The target is a sigma factor from Eubacteriales, or possibly one domain of it: MNREEEIRLVRKAVRGNPDAYGQLIRQYQEYLYRMAFLQMKNEQDALDLVGSVILKGYQNIKDLKNPEWFKTWICLHRRVPDPLCQNRVRRTVLRRVPHRRHRESLS

The starting design was a 92-residue minibinder: MSEELTDQLLDLIEKIRESRKSAEDPENLAAKSFEDVMDLEESTGGRVESRALDDFMRALARIIRSGGRLSKEQKFRIFDDALDALERDVNA

A model of the two together, with the target as the first chain:
Amino acid sequence: MNREEEIRLVRKAVRGNPDAYGQLIRQYQEYLYRMAFLQMKNEQDALDLVGSVILKGYQNIKDLKNPEWFKTWICLHRRVPDPLCQNRVRRTVLRRVPHRRHRESLS
Amino acid sequence: MSEELTDQLLDLIEKIRESRKSAEDPENLAAKSFEDVMDLEESTGGRVESRALDDFMRALARIIRSGGRLSKEQKFRIFDDALDALERDVNA
């Protein structure tokens, strides 16, 4: 996807188009996961963080003032980690999750 | 943190200070700085992570999200204070 196409999708998403937001997330999903994994150093915790980021982004996308900063803007939502979730608490919660890709509906 | 990672972080701080000197828009400055930190996180495999860096990134996020609730002057003050705190911690 080129930059002009992305900016058009961002503007549609800002206006409330959920399909445009979904396309943006598909474009950035691998990047979001990689950055989340670098931060959390655990696959399950990284997936949980990505889900939270996607949800927070959707809830707040109309506040994005400059479409050119979408990548930065979506990523800033991952910088609010719970310090206690990094090792001990996350292991207990994640051990019984077969529906990890669907957990955003539970958050 | 290793001496190499410390040097890379100090180089980034210097780059951000140079950008600050000519900045006219604190939100654009914060967004560019946030991006530069993300690039360093990626290139170091996350090894540059620290509480001080996280605090800096949160300050940048606050500037970017604040909209009209903060004046331009307040945003630059937040930026400058956060950058100073990060540099002090890295040099400690």

The site was mostly helical. It offered nonpolar side chains, including Met35, Trp69 and Leu76, alongside positively charged ones, including Arg34, Lys41, Arg78 and Arg79. The binder met it with its second and third helices and the loop between them.

Nothing here was measured; every structure and outcome is a computed prediction. Each mutant was compared with its parent, the best design up to that point.

## Mutant 1: position 27

The first swap was glutamate 27 to lysine, in the binder's second helix, where Glu27 had no steady target contact. It produced a predicted gain in binding and was carried forward.

Lys27 made no steady contact either, but the pose shifted. The binder's Phe34, Ala61 and Arg65 reached the target's Val80, while salt bridges to the target's Arg78 and Arg79 dropped away. Any benefit was presumably indirect.

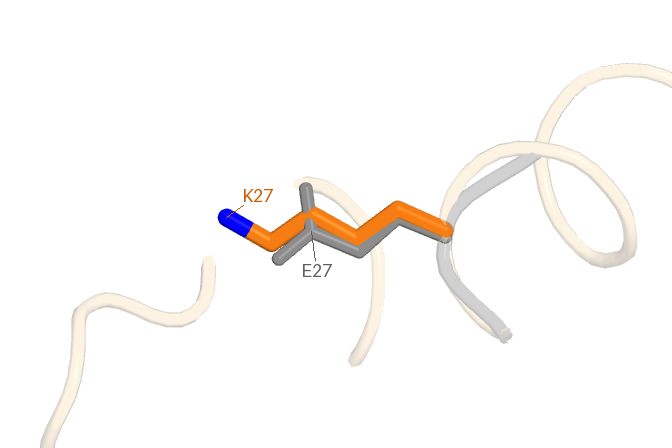
Glutamate 27 to lysine, with no target residue near enough to draw; close-ups show the old side chain in gray, the new in orange and target residues in blue. Here and below, any dashes link polar atoms that lie close in one sampled model; only those that persist from model to model count as bonds in the text.

## Mutant 2: position 49

In the binder's loop, Glu49 now formed a salt bridge with the target's Lys41. Swapping glutamate 49 to leucine had a strongly unfavorable predicted effect on binding.

Leu49 only grazed the target's Leu38, Gln39 and Arg79, and the contacts with its Val80 disappeared. A charge pair had apparently been traded for very little packing.

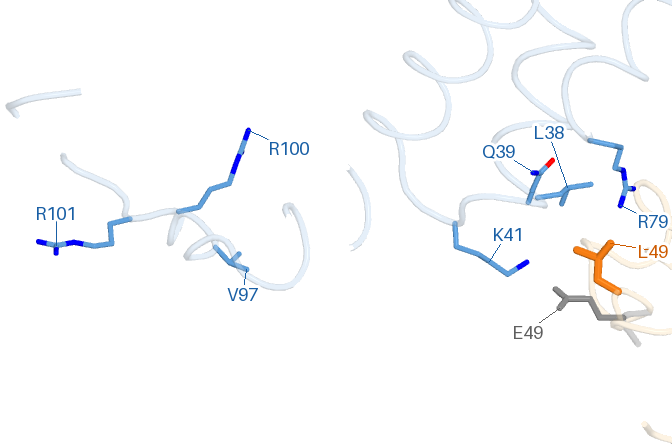
Glutamate 49 to leucine, with the target's Leu38, Gln39, Lys41 and Arg79.

## Mutant 3: position 49

Glutamate 49 to threonine replaced the same partner of the target's Lys41 with a small polar residue. The calculations indicated that it strongly disfavored complex formation.

Thr49 held no steady contact, and the binder again let go of the target's Val80. Threonine probably lacked both the reach and the charge for this spot.

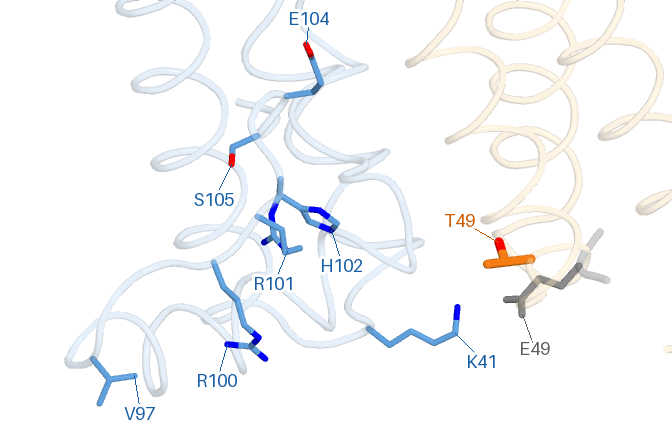
Glutamate 49 to threonine, with target residues including Lys41, Arg100 and Arg101.

## Mutant 4: position 54

Aspartate 54 to glutamate lengthened a third-helix side chain that formed a salt bridge with the target's Arg79. The predicted outlook for binding was much poorer.

Glu54 merely brushed that arginine, and the pose moved off the target's Val80. Since the charge was unchanged, the salt bridge likely depended on aspartate's shorter length.

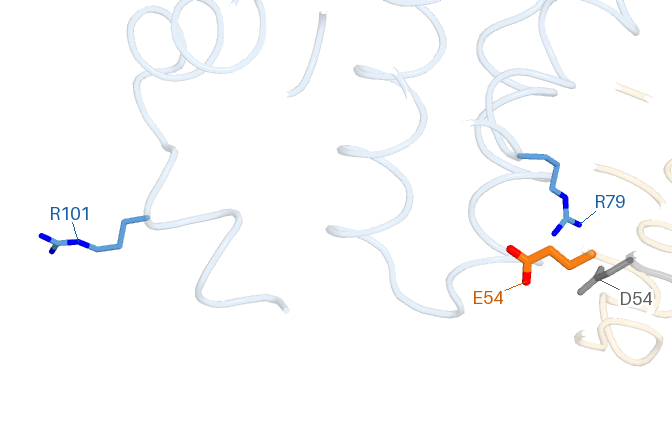
Aspartate 54 to glutamate, with the target's Arg79 and Arg101.

## Mutant 5: position 49

Glutamate 49 to glutamine kept the shape of the residue paired with the target's Lys41 but removed its charge. Introduced into the parent, it produced a large predicted loss in binding.

The pose shifted, leaving Gln49 in only glancing contact, and the binder's Met57 came off the target's Arg79. With size nearly unchanged, the missing negative charge was the likeliest cause.

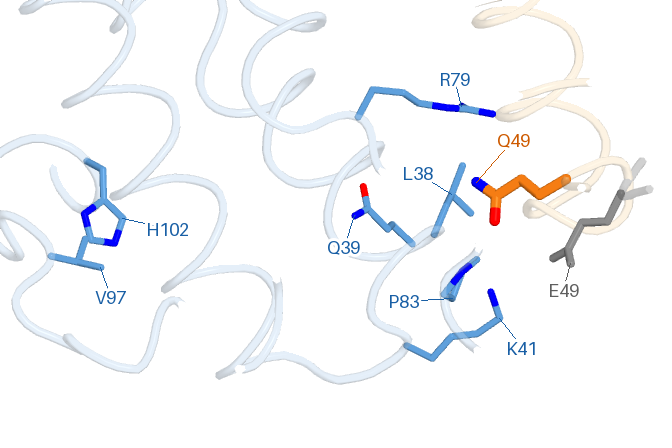
Glutamate 49 to glutamine, with the target's Leu38, Gln39, Lys41 and Arg79.

## Mutant 6: position 57

The binder's Met57, in the third helix, packed against the target's Arg79. The predicted effect of methionine 57 to glutamine was favorable, and this mutant became the parent.

Gln57 kept the packing and added a hydrogen bond to the arginine, plausibly because an amide is a better partner for it than a thioether. The pose also shifted, bringing the binder's Met38 onto the target's Met35 and Thr72 while giving up packing on its Cys75 and Val80.

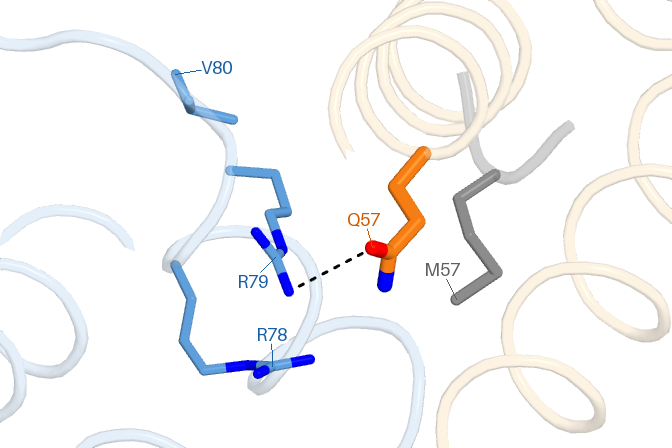
Methionine 57 to glutamine, with the target's Arg78, Arg79 and Val80.

## Mutant 7: position 42

Glutamate 42 to tryptophan changed a second-helix residue that formed a salt bridge with the target's Arg34 and packed on its Met35. The calculations found it roughly neutral toward complex formation, so the parent stayed.

Trp42 lay against the target's Tyr31, Arg34 and Met35. Its broad ring may have made up for the lost salt bridge.

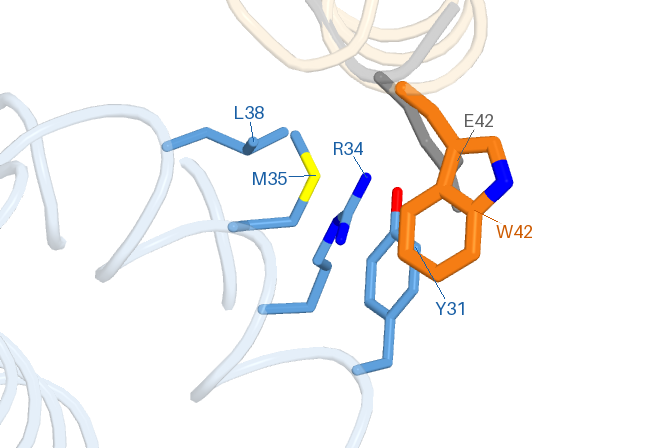
Glutamate 42 to tryptophan, with the target's Tyr31, Arg34, Met35 and Leu38.

## Mutant 8: position 58

The binder's Arg58, in the third helix, packed on the target's Arg79 and hydrogen-bonded to its backbone. With arginine 58 to tryptophan, the modelled binding outlook was strongly negative.

Trp58 spread over the target's Arg79, Val80 and Pro81, but the hydrogen bond was gone. Wider packing seemed a poor substitute for it.

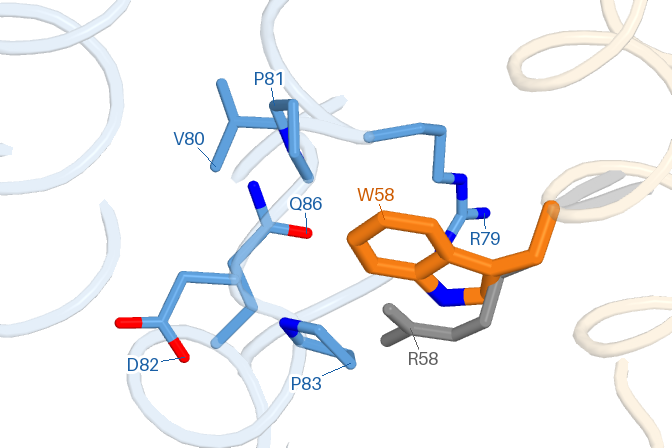
Arginine 58 to tryptophan, with target residues including Arg79, Val80 and Pro81.

## Mutant 9: position 46

Glycine 46 to glutamine added a side chain where the binder's loop just skimmed the target's Leu38 and Lys41. It produced a large loss in predicted binding.

Gln46 made no firmer contact. Meanwhile the binder's Glu49 lost its salt bridge, by now with the target's Arg79, and the binder's Arg47 came close to that like-charged residue. Glycine may allow a loop shape that keeps these charges well placed.

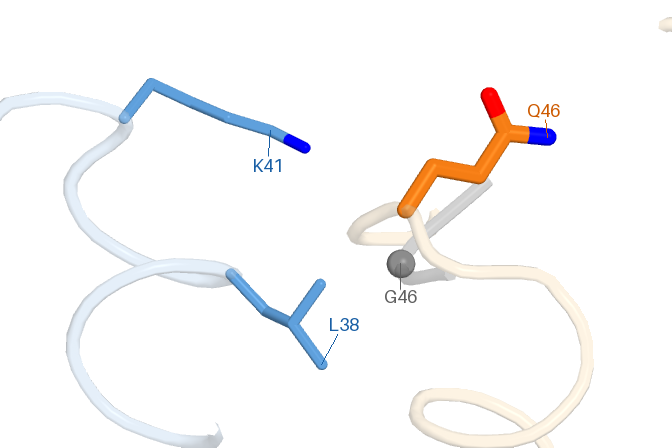
Glycine 46 to glutamine, with the target's Leu38 and Lys41.

## Mutant 10: position 57

The binder's Gln57 packed on and hydrogen-bonded to the target's Arg79. Swapping glutamine 57 to arginine was predicted to be highly unfavorable for binding.

No reliable pose emerged, so the new contacts are unknown. Repulsion between the two arginines is a reasonable guess.

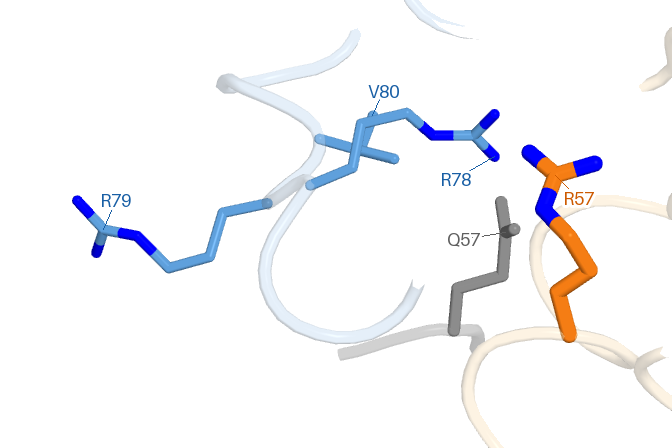
Glutamine 57 to arginine, with the target's Arg78, Arg79 and Val80.

## Mutant 11: position 42

Glutamate 42 to leucine put a branched, nonpolar side chain in place of the one touching the target's Arg34 and Met35. Our calculations indicated that it heavily disfavored the complex.

Leu42 packed on the target's Tyr31, Arg34, Met35 and Leu38, but the binder's Glu49 and Arg58 both lost hold of the target's Arg79. Tryptophan had given up the same Arg34 salt bridge at no net cost, so these more distant losses may explain the difference.

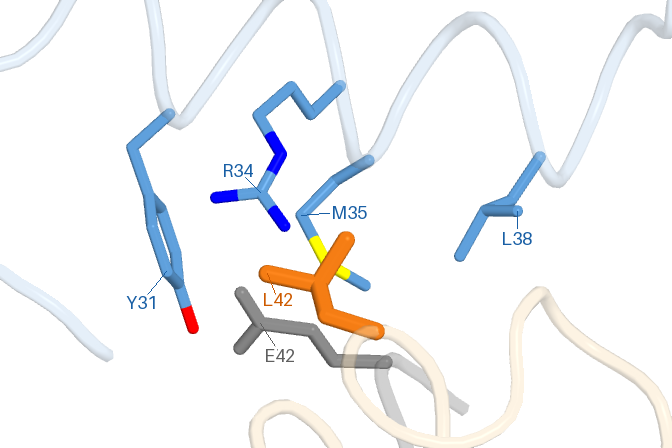
Glutamate 42 to leucine, with the target's Tyr31, Arg34, Met35 and Leu38.

## Mutant 12: position 57

Glutamine 57 to histidine exchanged the amide bonded to the target's Arg79 for a polar ring. The computed outlook for binding was far worse than the parent's.

His57 still packed on that arginine and hydrogen-bonded to it, so the contacts do not explain the result.

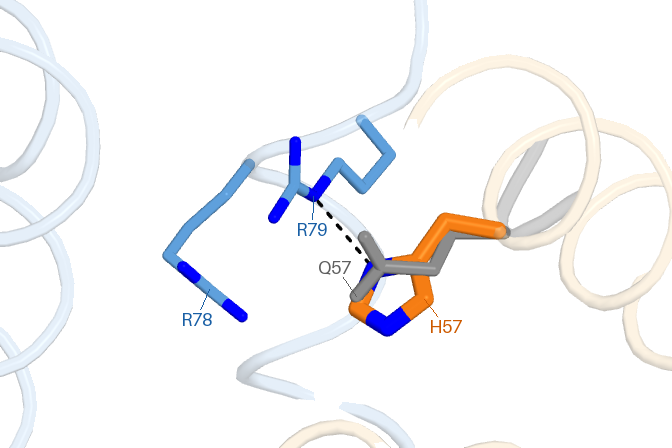
Glutamine 57 to histidine, with the target's Arg78 and Arg79.

## Mutant 13: position 58

Arginine 58 to tyrosine replaced the binder residue that gripped the backbone of the target's Arg79. In the parent, this swap produced a predicted loss in binding.

Tyr58 kept the packing but not the hydrogen bond. The penalty was smaller than with tryptophan, yet both results suggested that the bond mattered.

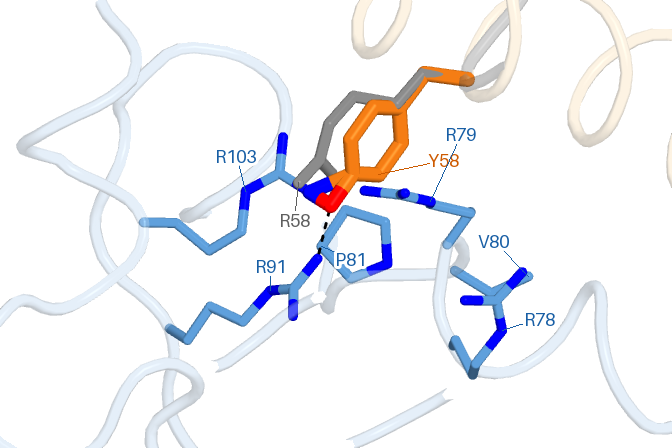
Arginine 58 to tyrosine, with target residues including Arg78, Arg79, Val80 and Pro81.

## Mutant 14: position 49

Glutamate 49 to leucine came up again, in a parent whose Glu49 paired with the target's Arg79 instead of Lys41. Its predicted effect on binding was unfavorable.

This time Leu49 packed on the target's Leu38. That may have softened the loss compared with the earlier leucine mutant, but it apparently could not replace a salt bridge.

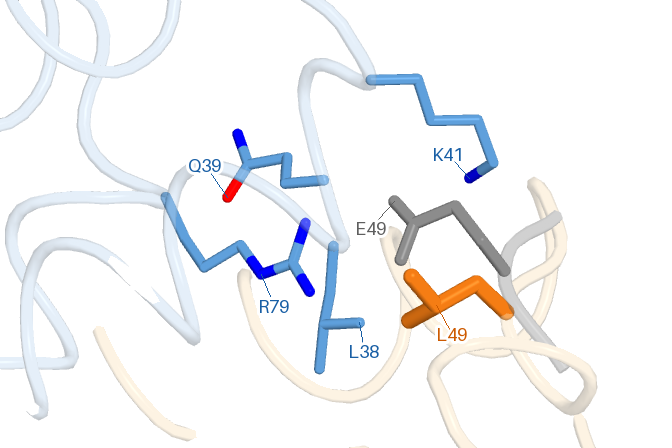
Glutamate 49 to leucine, with the target's Leu38, Gln39, Lys41 and Arg79.

## Mutant 15: position 31

The binder's Ala31, in the second helix, rested on the target's Trp69. The calculations indicated that alanine 31 to valine favored complex formation, and the swap was kept.

Val31 touched both Trp69 and Thr72 on the target, and the binder's Glu35 gained packing and a hydrogen bond with that threonine. The two extra methyl groups probably filled spare room and helped seat the helix.

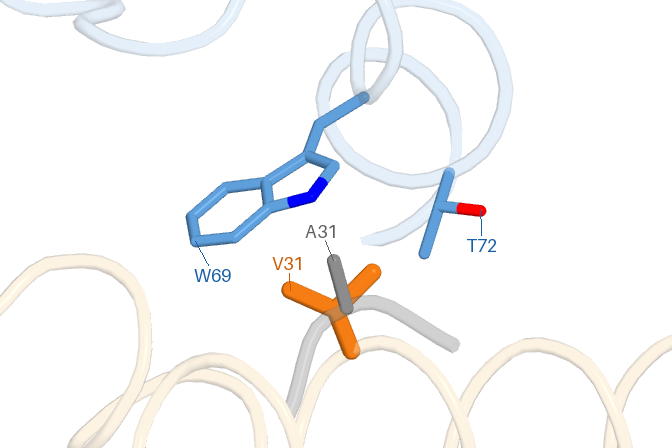
Alanine 31 to valine, with the target's Trp69 and Thr72.

## Mutant 16: position 49

In the new parent, the binder's Glu49 packed on the target's Gln39 and formed a salt bridge with its Arg79. For glutamate 49 to tyrosine, the predicted binding outlook was sharply negative.

Tyr49 retained only packing on the arginine. An aromatic ring can sit well against that residue, but here it seemed no match for an opposite charge.

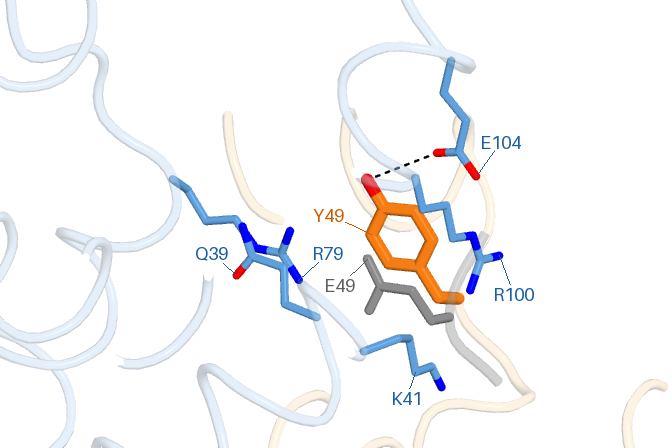
Glutamate 49 to tyrosine, with target residues including Gln39, Lys41 and Arg79.

## Mutant 17: position 65

Arginine 65 to serine shortened a third-helix side chain that lay across the target's Leu76 and Val80. It led to a loss in modelled binding.

Ser65 hardly reached Leu76, and the binder's Gln57 lost its hydrogen bond to the target's Arg79. Arginine's long stem had probably supplied useful nonpolar packing.

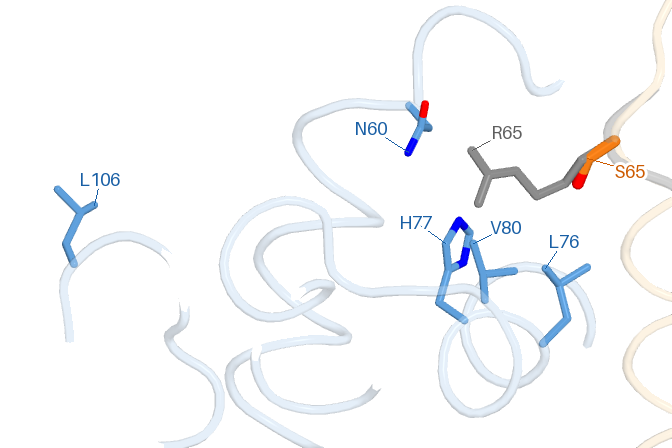
Arginine 65 to serine, with target residues including Leu76, His77 and Val80.

## Mutant 18: position 65

Arginine 65 to phenylalanine offered the same target residues, Leu76 and Val80, an aromatic ring. The computed effect on binding was unfavorable.

Phe65 kept both contacts and added the target's Asn60, Trp73 and His77, but the binder's Val31 and Phe34 came off the target's Thr72. The rigid ring may have gained local contact at the expense of the second helix's fit.

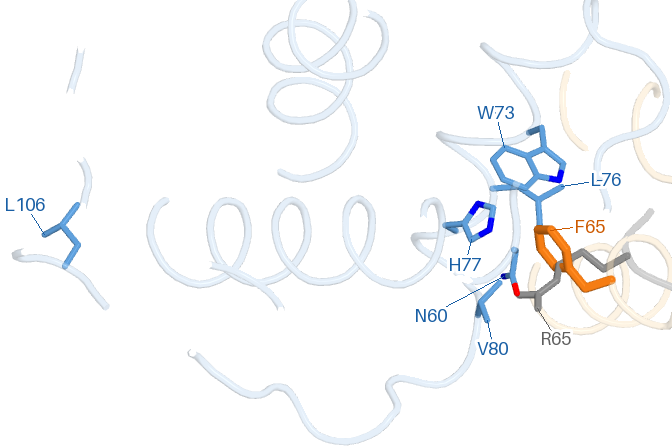
Arginine 65 to phenylalanine, with the target's Asn60, Trp73, Leu76, His77 and Val80.

## Mutant 19: position 49

Glutamate 49 to tryptophan placed a bulky ring where the binder's loop met the target's Gln39 and Arg79. The calculations indicated that it greatly disfavored complex formation.

Trp49 scarcely touched the arginine, and the backbone of the binder's Gly46 lost a hydrogen bond to the target's Lys41. As with every replacement here, the lost charge was a likely cause, perhaps compounded by bulk.

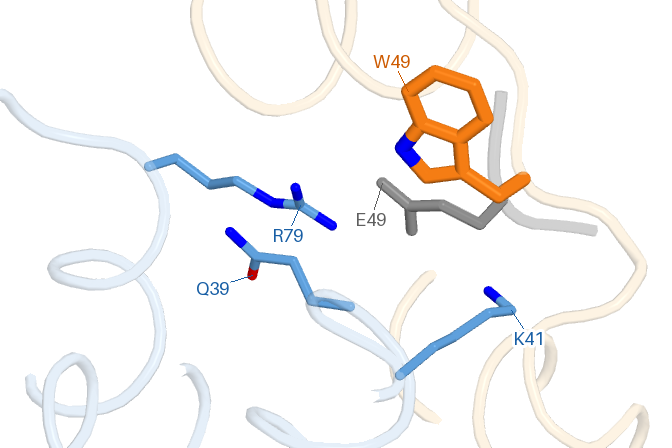
Glutamate 49 to tryptophan, with the target's Gln39, Lys41 and Arg79.

## What this target wants

The best design was mutant 15, which combined glutamate 27 to lysine, methionine 57 to glutamine and alanine 31 to valine. It had a confidently modelled interface and was predicted to bind far better than the start: MSEELTDQLLDLIEKIRESRKSAEDPKNLAVKSFEDVMDLEESTGGRVESRALDDFQRALARIIRSGGRLSKEQKFRIFDDALDALERDVNA

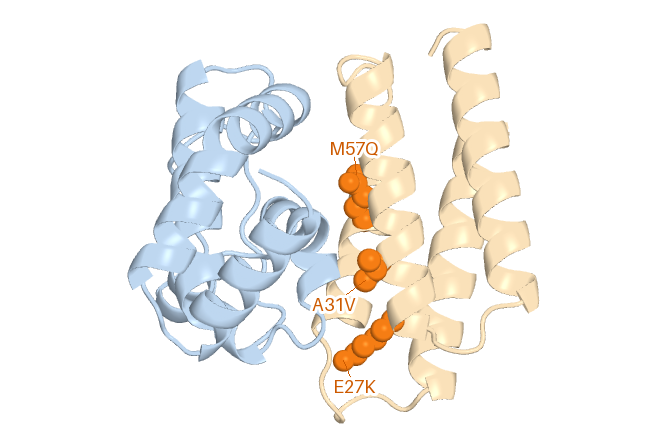
The final complex, with the target in pale blue, the binder in pale orange and the side chains that differ from the start as orange spheres.

The predictions favor surrounding the target's Arg79 with well-fitted partners: the binder's acidic Glu41, Glu49 and Asp54, a neutral amide at 57, and Arg58 bonded to the target backbone. In the binder's loop, they favor keeping glycine at 46.

They also favor snug packing beside this charged cluster. The binder's Val31, Phe34 and Met38 covered the target surface around Trp69, Thr72 and Met35, while its Ala61, Ile64 and long, flexible Arg65 covered the target's Leu76. Binder position 42 accepted glutamate or tryptophan, and lysine was preferred to glutamate at 27 despite making no steady contact.

The swaps to avoid, by these predictions, are an uncharged residue at binder position 49, a longer acid at 54, arginine or histidine at 57, an aromatic ring at 58, leucine at 42, and serine or phenylalanine at 65. Touching more of the target was no guarantee of better predicted binding, especially when it cost a salt bridge or hydrogen bond to the target's Arg79.